# Side-chain choices in an antibody Fv against a HicB antitoxin

The target was a bacterial HicB family antitoxin from a type II toxin-antitoxin system. Its binding site spanned a helix, neighboring strands and a loop.

Target sequence: MMGLFFTIETEEEADGRWIAEVMEIPGALVYGSTSEDAVAKVQALALRVVAERLECGEESPELISVSFKAA

Starting Fv: VH: EVQLVQSGAEVKKPGESLKISCKGSGYNFIGSNIGWVRQMPGKGLEWMGIIFIDDSETRYSPSFQGQVTISADKSITTAYLQWSSLKASDTAMYYCARKPLHSHLGAFDLWGQGTLVTVSS VL: DIVMTQTPLSSPVTLGQPASISCRSSQSLLYFQGTQLLSWLQQRPGQPPRLLIYEASKRFSGVPDRFSGSGAGTDFTLKISRVEAEDVGVYYCMQSVQYPITFGGGTKVEIK

This is the structural model for those sequences.
């Protein structure tokens, strides 16, 4: 696979905080004060996960792109 | 030598506080989440909650919400489980377990050795 | 909450014979893009649990190939093709599709 595509879902909690989750990575879930803040944080987390996969040989060394889209 | 090492067994009296630890080593600590699991004597496994190491947020089982505090210190790769006031019914074995984000999706792939907590008068 | 029901509660087995453990969930364990977030744990006497199977059918590193997982949706099975003495212990299924994470009640495998 030459590219990874991640789907981000967001939700506002009752206390006004926002959750963002990368659906392809169960447990990649981050809180933020706004939806934009939560999205930025979960994108950063997902990129660190991809970096770890590459280092461990769990992702193709031919990976060229990582893309994020809203659900 | 990827491992979770828990603090030693505890013997406490009702009403006392307690904080037990779970130190992760040999892996990228923030690339995983840490769950806590209770096993009462002779019983099955009960999920207590999980800490999302990246942002230190927690989710608790409804049965344990308000009963314990889960926390972590990323600088020493350690997660904690804490009681402000122990009850005799807290007597159990407590496990920490790693849920990695990069592989073994959804699973606890690494378990601590367990911390036996005994609460008696 | 997703209720996890295991059968049987106890499985006495002759050495070298197969064992089969069933796990049924109250809701589908199908997650995003077809992943089944069901795992199997083994707890030997006096030891912490250890992972055997993740994503319903994937064997964890170091787990002998006599262990296999199958199933989808709400019905899952762990099989041990030839039970050995070291397989004595309690086996748990676990779902992580939604919080709270929940376990089956356990199945004790023992040699008769």
């Amino acid at each position: 696979m030459m590219g990874l595509f991640f789907t981000i879902e967001t939700e506002e909690e009752a206390d006004g905080r926002w959750i963002a989750e990368v659906m392809e990575i169960p447990g990649a879930l981050v809180y933020g004060s706004t939806s934009e803040d939560a999205v930025a944080k979960v994108q950063a987390l997902a990129l660190r996960v991809v970096a770890e996969r590459l280092e461990c040989g769990e992702e193709s060394p031919e990976l060229i792109s990582v893309s994020f889209k809203a659900a | 030598e990827v491992q979770l090492v828990q603090s030693g067994a505890e013997v406490k009296k009702p009403g006392e506080s307690l904080k037990i630890s779970c130190k992760g080593s040999g892996y990228n600590f923030i690339g995983s989440n840490i769950g806590w699991v209770r096993q009462m004597p002779g019983k099955g496994l009960e999920w207590m909650g999980i800490i999302f190491i990246d942002d230190s947020e927690t989710r608790y089982s409804p049965s344990f919400q308000g009963q314990v505090t889960i926390s972590a210190d990323k600088s020493i790769t350690t997660a904690y489980l804490q009681w402000s006031s122990l009850k005799a019914s807290d007597t159990a074995m407590y496990y920490c377990a790693r849920k990695p984000l990069h592989s073994h999706l959804g699973a606890f792939d690494l378990w601590g050795q367990g911390t036996l907590v005994t609460v008696s008068s | 909450d997703i209720v996890m029901t295991q059968t049987p509660l106890s499985s006495p087995v002759t050495l070298g014979q197969p064992a089969s453990i069933s796990c049924r969930s109250s809701q589908s364990l199908l997650y995003f893009q077809g992943t089944q977030l069901l795992s199997w744990l083994q707890q030997r006497p006096g030891q912490p649990p250890r992972l055997l199977i993740y994503e319903a059918s994937k064997r964890f590193s170091g787990v002998p190939d006599r262990f296999s997982g199958s199933g989808a949706g709400t019905d899952f099975t762990l099989k041990i093709s030839r039970v050995e003495a070291e397989d004595v212990g309690v086996y748990y299924c676990m779902q992580s599709v939604q919080y709270p994470i929940t376990f089956g009640g356990g199945t004790k495998v023992e040699i008769k």

All structures and outcomes here were computed rather than measured, and real binding may differ. Residues are numbered sequentially along each chain, with antibody residues marked VH or VL. Each variant was built on and compared with the template, the best design up to that point.

## Around the target loop and helix end

For the binder carrying VH L105S, predicted association with the target was on par with the template. This CDR-H3 leucine rested against target P26, and the smaller serine kept that contact, suggesting that leucine's full bulk was dispensable. The starting design remained the template.

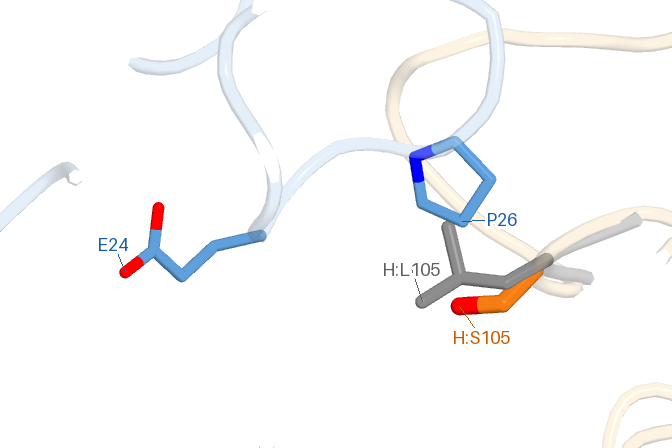
VH L105S near target E24 and P26, with the old side chain gray, the new one orange and target residues blue. These views use one predicted model apiece and draw its polar contacts as dashes; the text goes by what most predictions agree on, which may be fewer bonds.

Taken on its own, VH K99H appeared to strongly disfavor binding in the model. The lysine had only grazed target P26, yet the histidine variant could not be placed reliably on the target. A rigid ring may have fitted poorly where a flexible chain had lain. Lysine stayed.

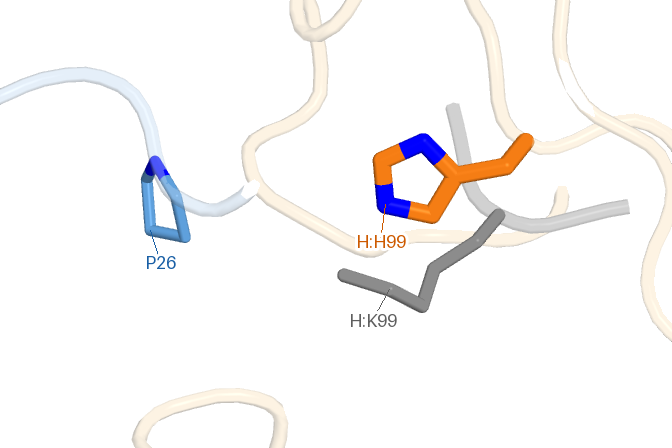
VH K99H beside target P26.

For VH H102A with VL F32S, predicted binding was lower. Alanine preserved the histidine's contact with target E52 and its backbone hydrogen bond to target R53. Serine hydrogen-bonded to target E24 but gave up the phenylalanine's contacts with target T7 and M23. Losing that aromatic cover was a plausible cost, although the replacements were not tested separately. Neither was kept.

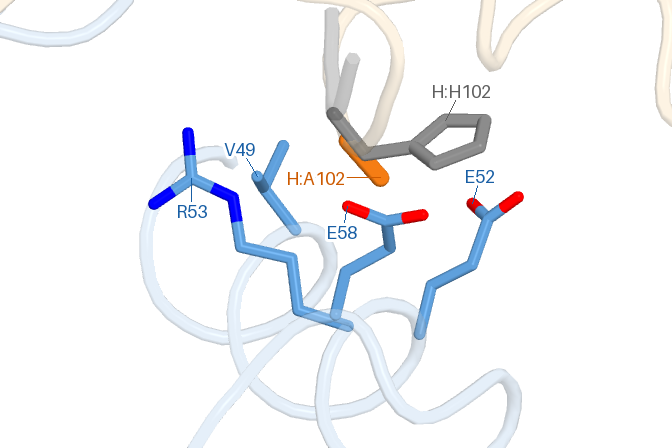
VH H102A with target V49, E52, R53 and E58.

The binder bearing VH L105I was predicted to engage the target far less tightly than the template did. Leucine had touched target P26, whereas isoleucine yielded no dependable model of the complex and was dropped. Since serine had been tolerated, branching next to the backbone was a likelier problem than any change in hydrophobicity.

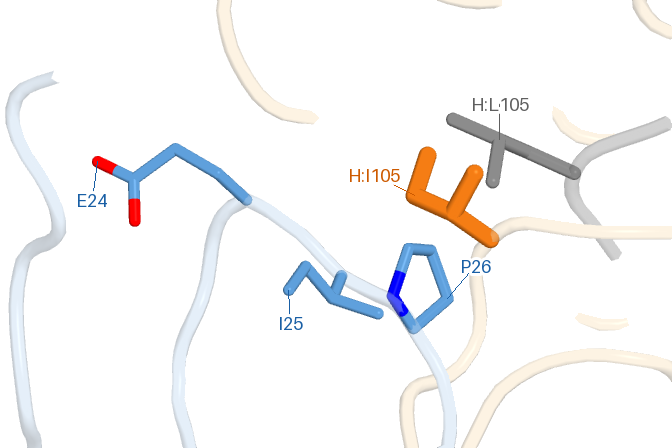
VH L105I, laid onto the template's pose, near target E24, I25 and P26.

## The helix face and adjoining strands

For the binder carrying VH F52Q, predicted association was heavily disfavored relative to the template. The CDR-H2 phenylalanine had lain against target G27, and with glutamine the binder's placement became uncertain. Glycine leaves its backbone exposed, and a flat ring probably covered that surface better than a flexible amide could. Phenylalanine stayed.

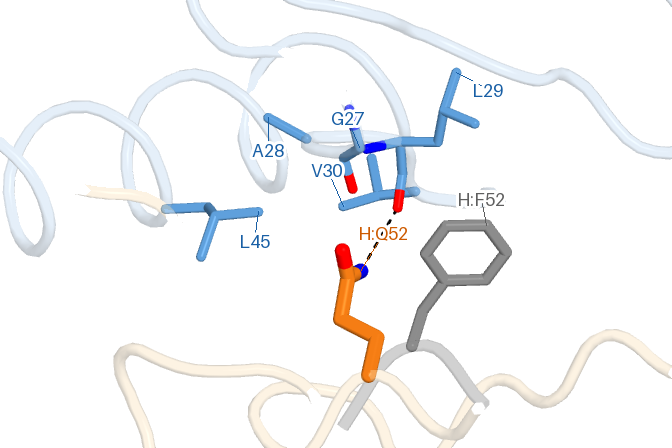
VH F52Q with target G27, A28, L29, V30 and L45.

By itself, VH G31T appeared to favor binding in the prediction. Glycine in CDR-H1 had scarcely reached target E52. Threonine hydrogen-bonded to it and settled against target R48 and V49, while VH N28 lost its own hydrogen bond to that glutamate. A hydroxyl paired with a methyl group seemed to suit this partly polar stretch of helix. The variant became the template.

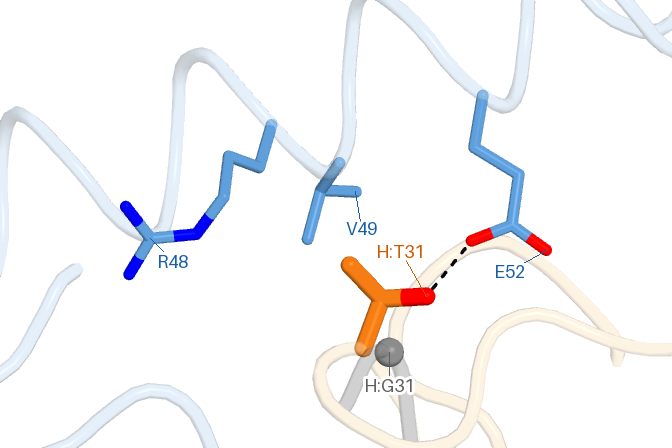
VH G31T with target R48, V49 and E52.

For VH D54F, computed binding was higher. Aspartate had touched target L45 and formed a salt bridge with target R48. Phenylalanine reached across target V30, K41, A44, L45 and R48, between strand and helix. Lysine and arginine have long hydrocarbon stems, so this patch probably offered more through nonpolar burial than through charge pairing. The replacement was carried forward.

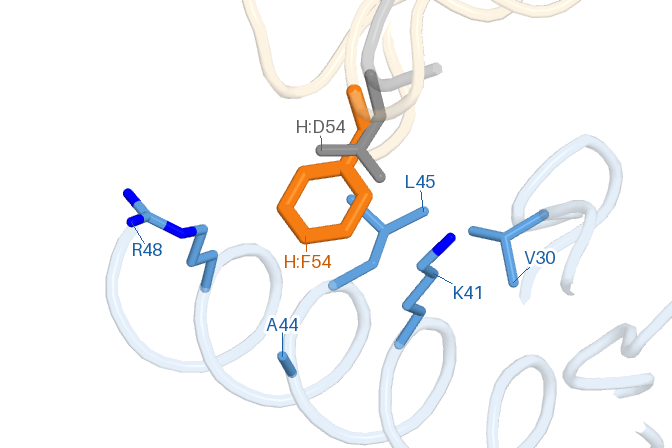
VH D54F among target V30, K41, A44, L45 and R48.

The binder bearing VH F52I was expected to engage the target less tightly than the template did. The phenylalanine now lay against target L29 and Y31, but isoleucine reached only L29. Nearby, VH F54 lost touch with target A44 and R48, and a salt bridge from VH R59 to target E13 disappeared. Hydrophobicity alone apparently could not substitute for the ring, which was retained.

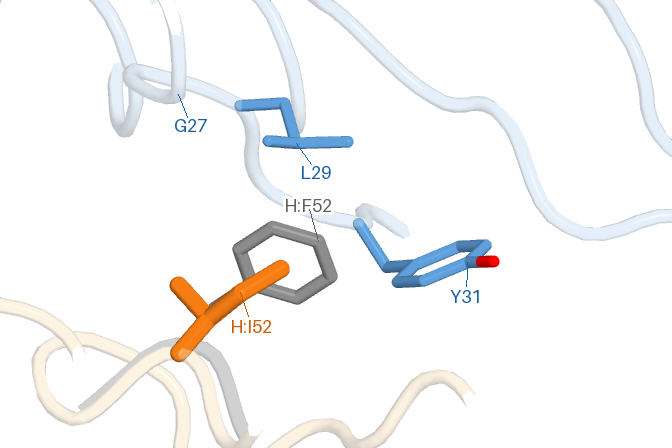
VH F52I with target G27, L29 and Y31.

For the binder carrying VH L101F, modelled association was strongly disfavored relative to the template. Both side chains contacted target I25, G27, A28, L45 and V49, between loop and helix, so the contacts did not explain the drop. The larger ring may have crowded that space. Leucine stayed.

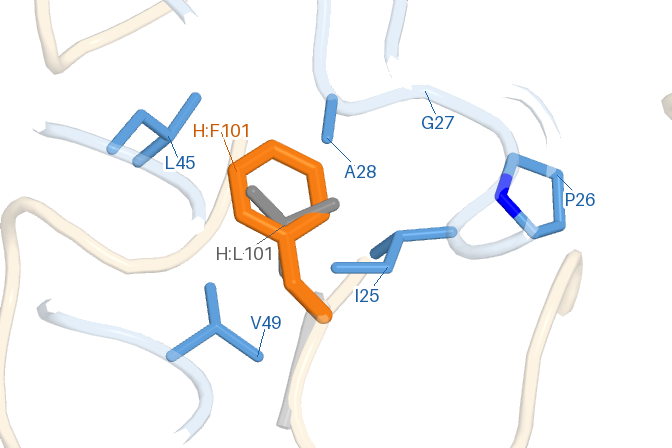
VH L101F among target I25, P26, G27, A28, L45 and V49.

Taken alone, VH E57D appeared binding-neutral in the model. Like glutamate, aspartate formed a salt bridge with target R17 and leaned on target Y31. Some neighboring contacts shifted, but the shorter acid seemed to reach far enough. The template was unchanged.

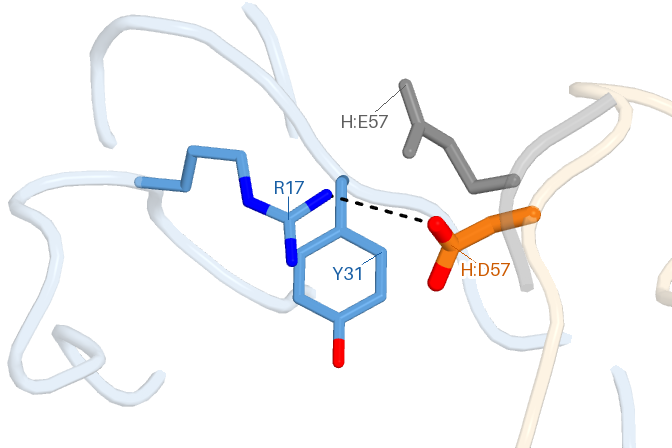
VH E57D with target R17 and Y31.

For VH E57Q, predicted binding was steady. Glutamine exchanged the salt bridge to target R17 for a hydrogen bond and still touched target Y31. A polar partner for the arginine therefore seemed sufficient, with or without a charge. The template kept glutamate.

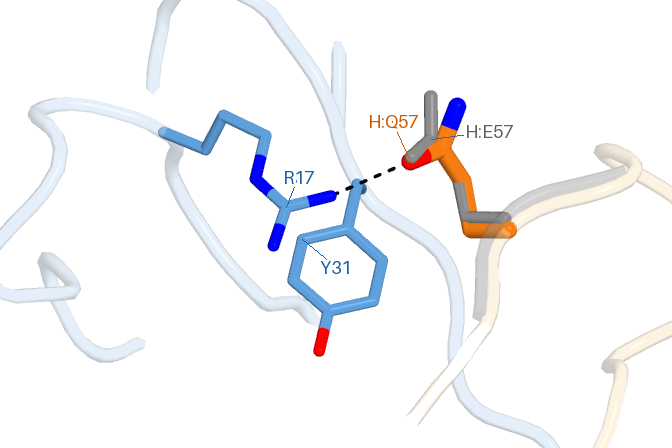
VH E57Q with target R17 and Y31.

## CDR-H3 and the end of the helix

The binder bearing VH H102V was predicted to engage the target more tightly than the template did. Histidine had touched target E52 and hydrogen-bonded to target E58. Valine nestled against target E52, R53 and E58, preserving the backbone hydrogen bond to R53. A compact side chain may have fitted the carbon stems of these charged residues better than the polar ring had. This variant became the template.

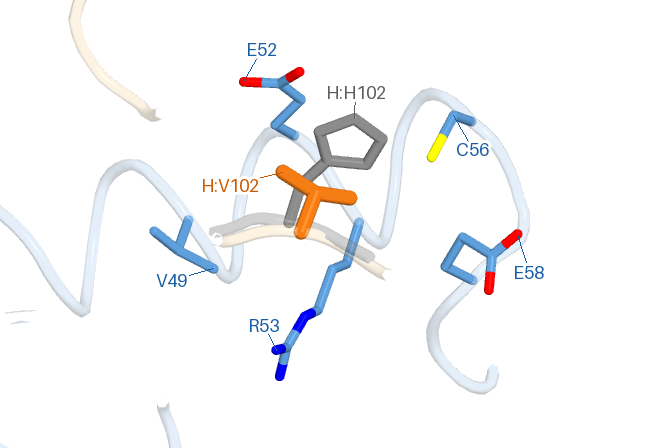
VH H102V with target V49, E52, R53, C56 and E58.

For the binder carrying VH H104S, computed association was on par with the template. Histidine had made no consistent target contact, while serine hydrogen-bonded to target R53. However, VH L101 lost its backbone hydrogen bond to that arginine, and other CDR-H3 contacts fell away, so gains and losses may have cancelled. The template stayed as it was.

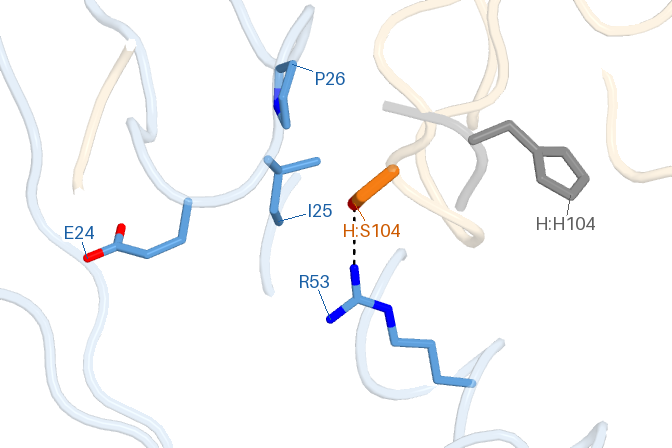
VH H104S near target E24, I25, P26 and R53, with the template laid onto the variant's pose.

Taken together, VH K99M and VH H104S appeared to favor binding in the model. Serine again supplied a hydrogen bond to target R53, and methionine, like lysine, only brushed target P26 and G27. Because the serine alone had been neutral, the comparison pointed to methionine, at least alongside that serine. Its contacts offered no explanation, but it may have removed a partly buried charge while keeping the flexible shape that histidine lacked at VH 99. Both replacements were carried forward.

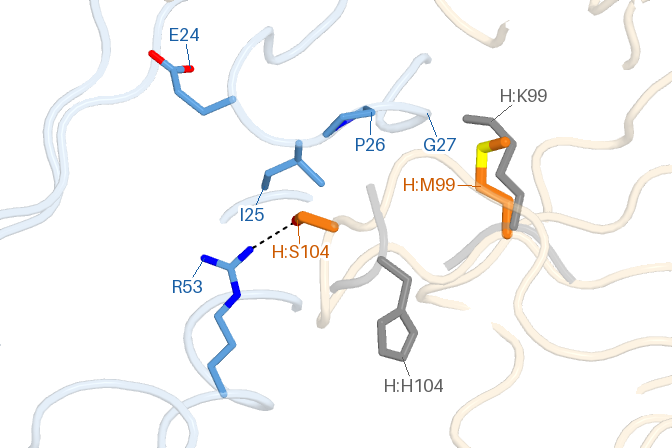
VH K99M and VH H104S near target E24, I25, P26, G27 and R53, with the earlier template laid onto the variant's pose.

## CDR-H1 and CDR-L1

For VH I30E, predicted binding was steady. Isoleucine had rested against target R48, and glutamate formed a salt bridge with it instead. Arginine offers both a nonpolar stem and a charged tip, and the two kinds of contact seemed comparable here. Isoleucine stayed.

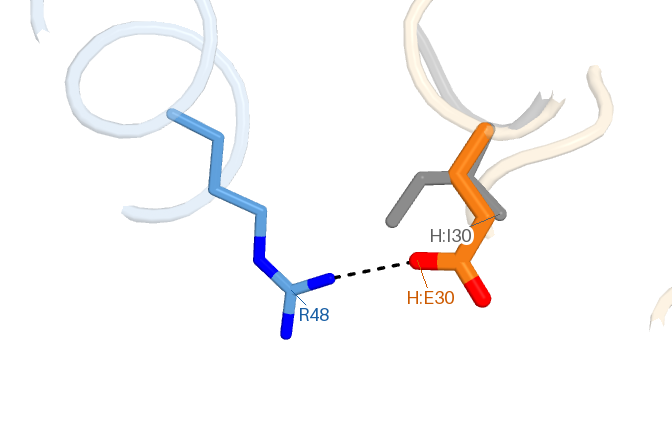
VH I30E beside target R48.

The binder bearing VH N33R was expected to engage the target far less tightly than the template did. Asparagine had hydrogen-bonded to the backbone of target G27. Arginine pressed against that glycine and bonded to the backbone of target P26 instead, while VH R59 lost its salt bridge to target E13. A long, charged side chain was probably costly to accommodate so close to the loop. Asparagine was retained.

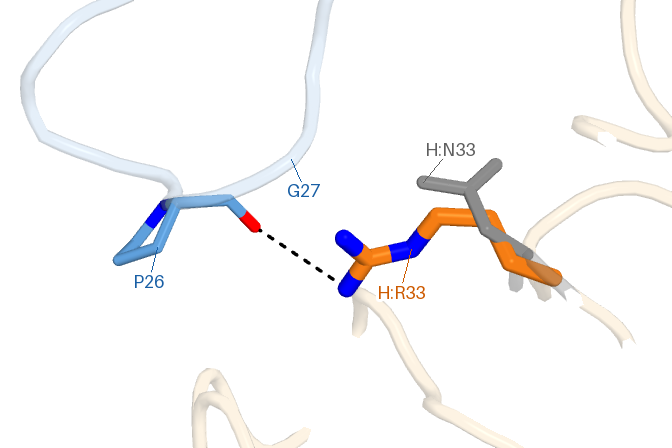
VH N33R with target P26 and G27.

For the binder carrying VL F32Y, predicted association was on par with the template. Tyrosine kept the ring's contacts with target T7, M23 and E24 and added a hydrogen bond to T7. That bond may merely have replaced one to water. The replacement was not adopted.

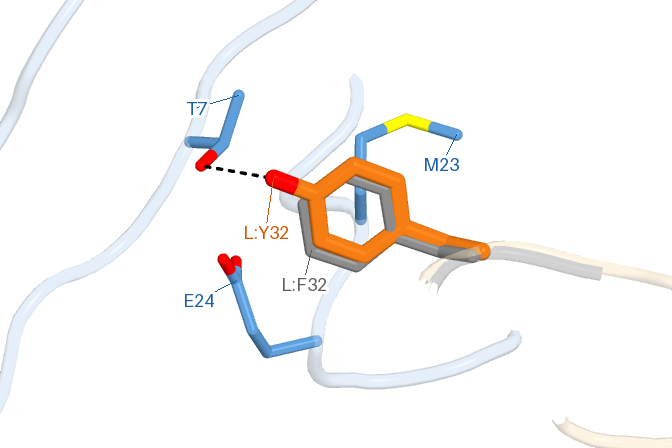
VL F32Y with target T7, M23 and E24.

## The whole interface

The best design overall carried VH G31T, D54F, K99M, H102V and H104S, and its predicted binding was far better than that of the starting Fv.

Final Fv: VH: EVQLVQSGAEVKKPGESLKISCKGSGYNFITSNIGWVRQMPGKGLEWMGIIFIFDSETRYSPSFQGQVTISADKSITTAYLQWSSLKASDTAMYYCARMPLVSSLGAFDLWGQGTLVTVSS VL: DIVMTQTPLSSPVTLGQPASISCRSSQSLLYFQGTQLLSWLQQRPGQPPRLLIYEASKRFSGVPDRFSGSGAGTDFTLKISRVEAEDVGVYYCMQSVQYPITFGGGTKVEIK

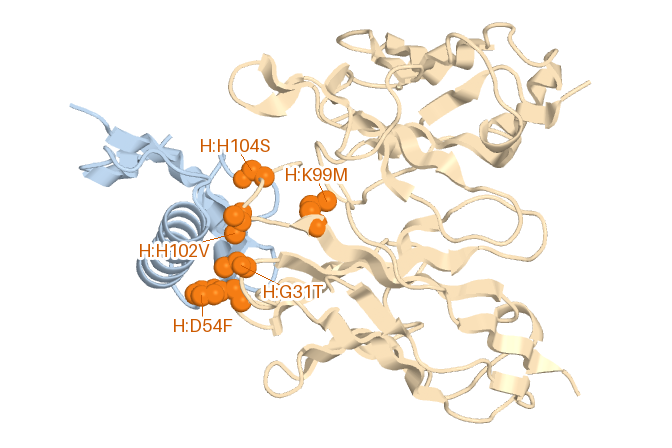
The final complex, with the target pale blue, the binder pale orange and side chains that differ from the start shown as orange spheres.

Along the target helix, the predictions favored close-fitting, uncharged side chains: threonine at VH 31, phenylalanine at VH 54, leucine at VH 101 and valine at VH 102. On the strands, they favored an aromatic ring at VH 52 and accepted either acid or glutamine at VH 57. At the target loop, they preferred asparagine at VH 33 and methionine at VH 99, the latter tested only with serine at VH 104. Phenylalanine and tyrosine served about equally at VL 32.

The predictions argued against removing the VH 52 ring, placing histidine at VH 99 or phenylalanine at VH 101, lengthening VH 33 to arginine, or using isoleucine at VH 105. Overall, they favored side chains whose shape suited the local surface, while an added hydrogen bond or salt bridge often made little difference by itself.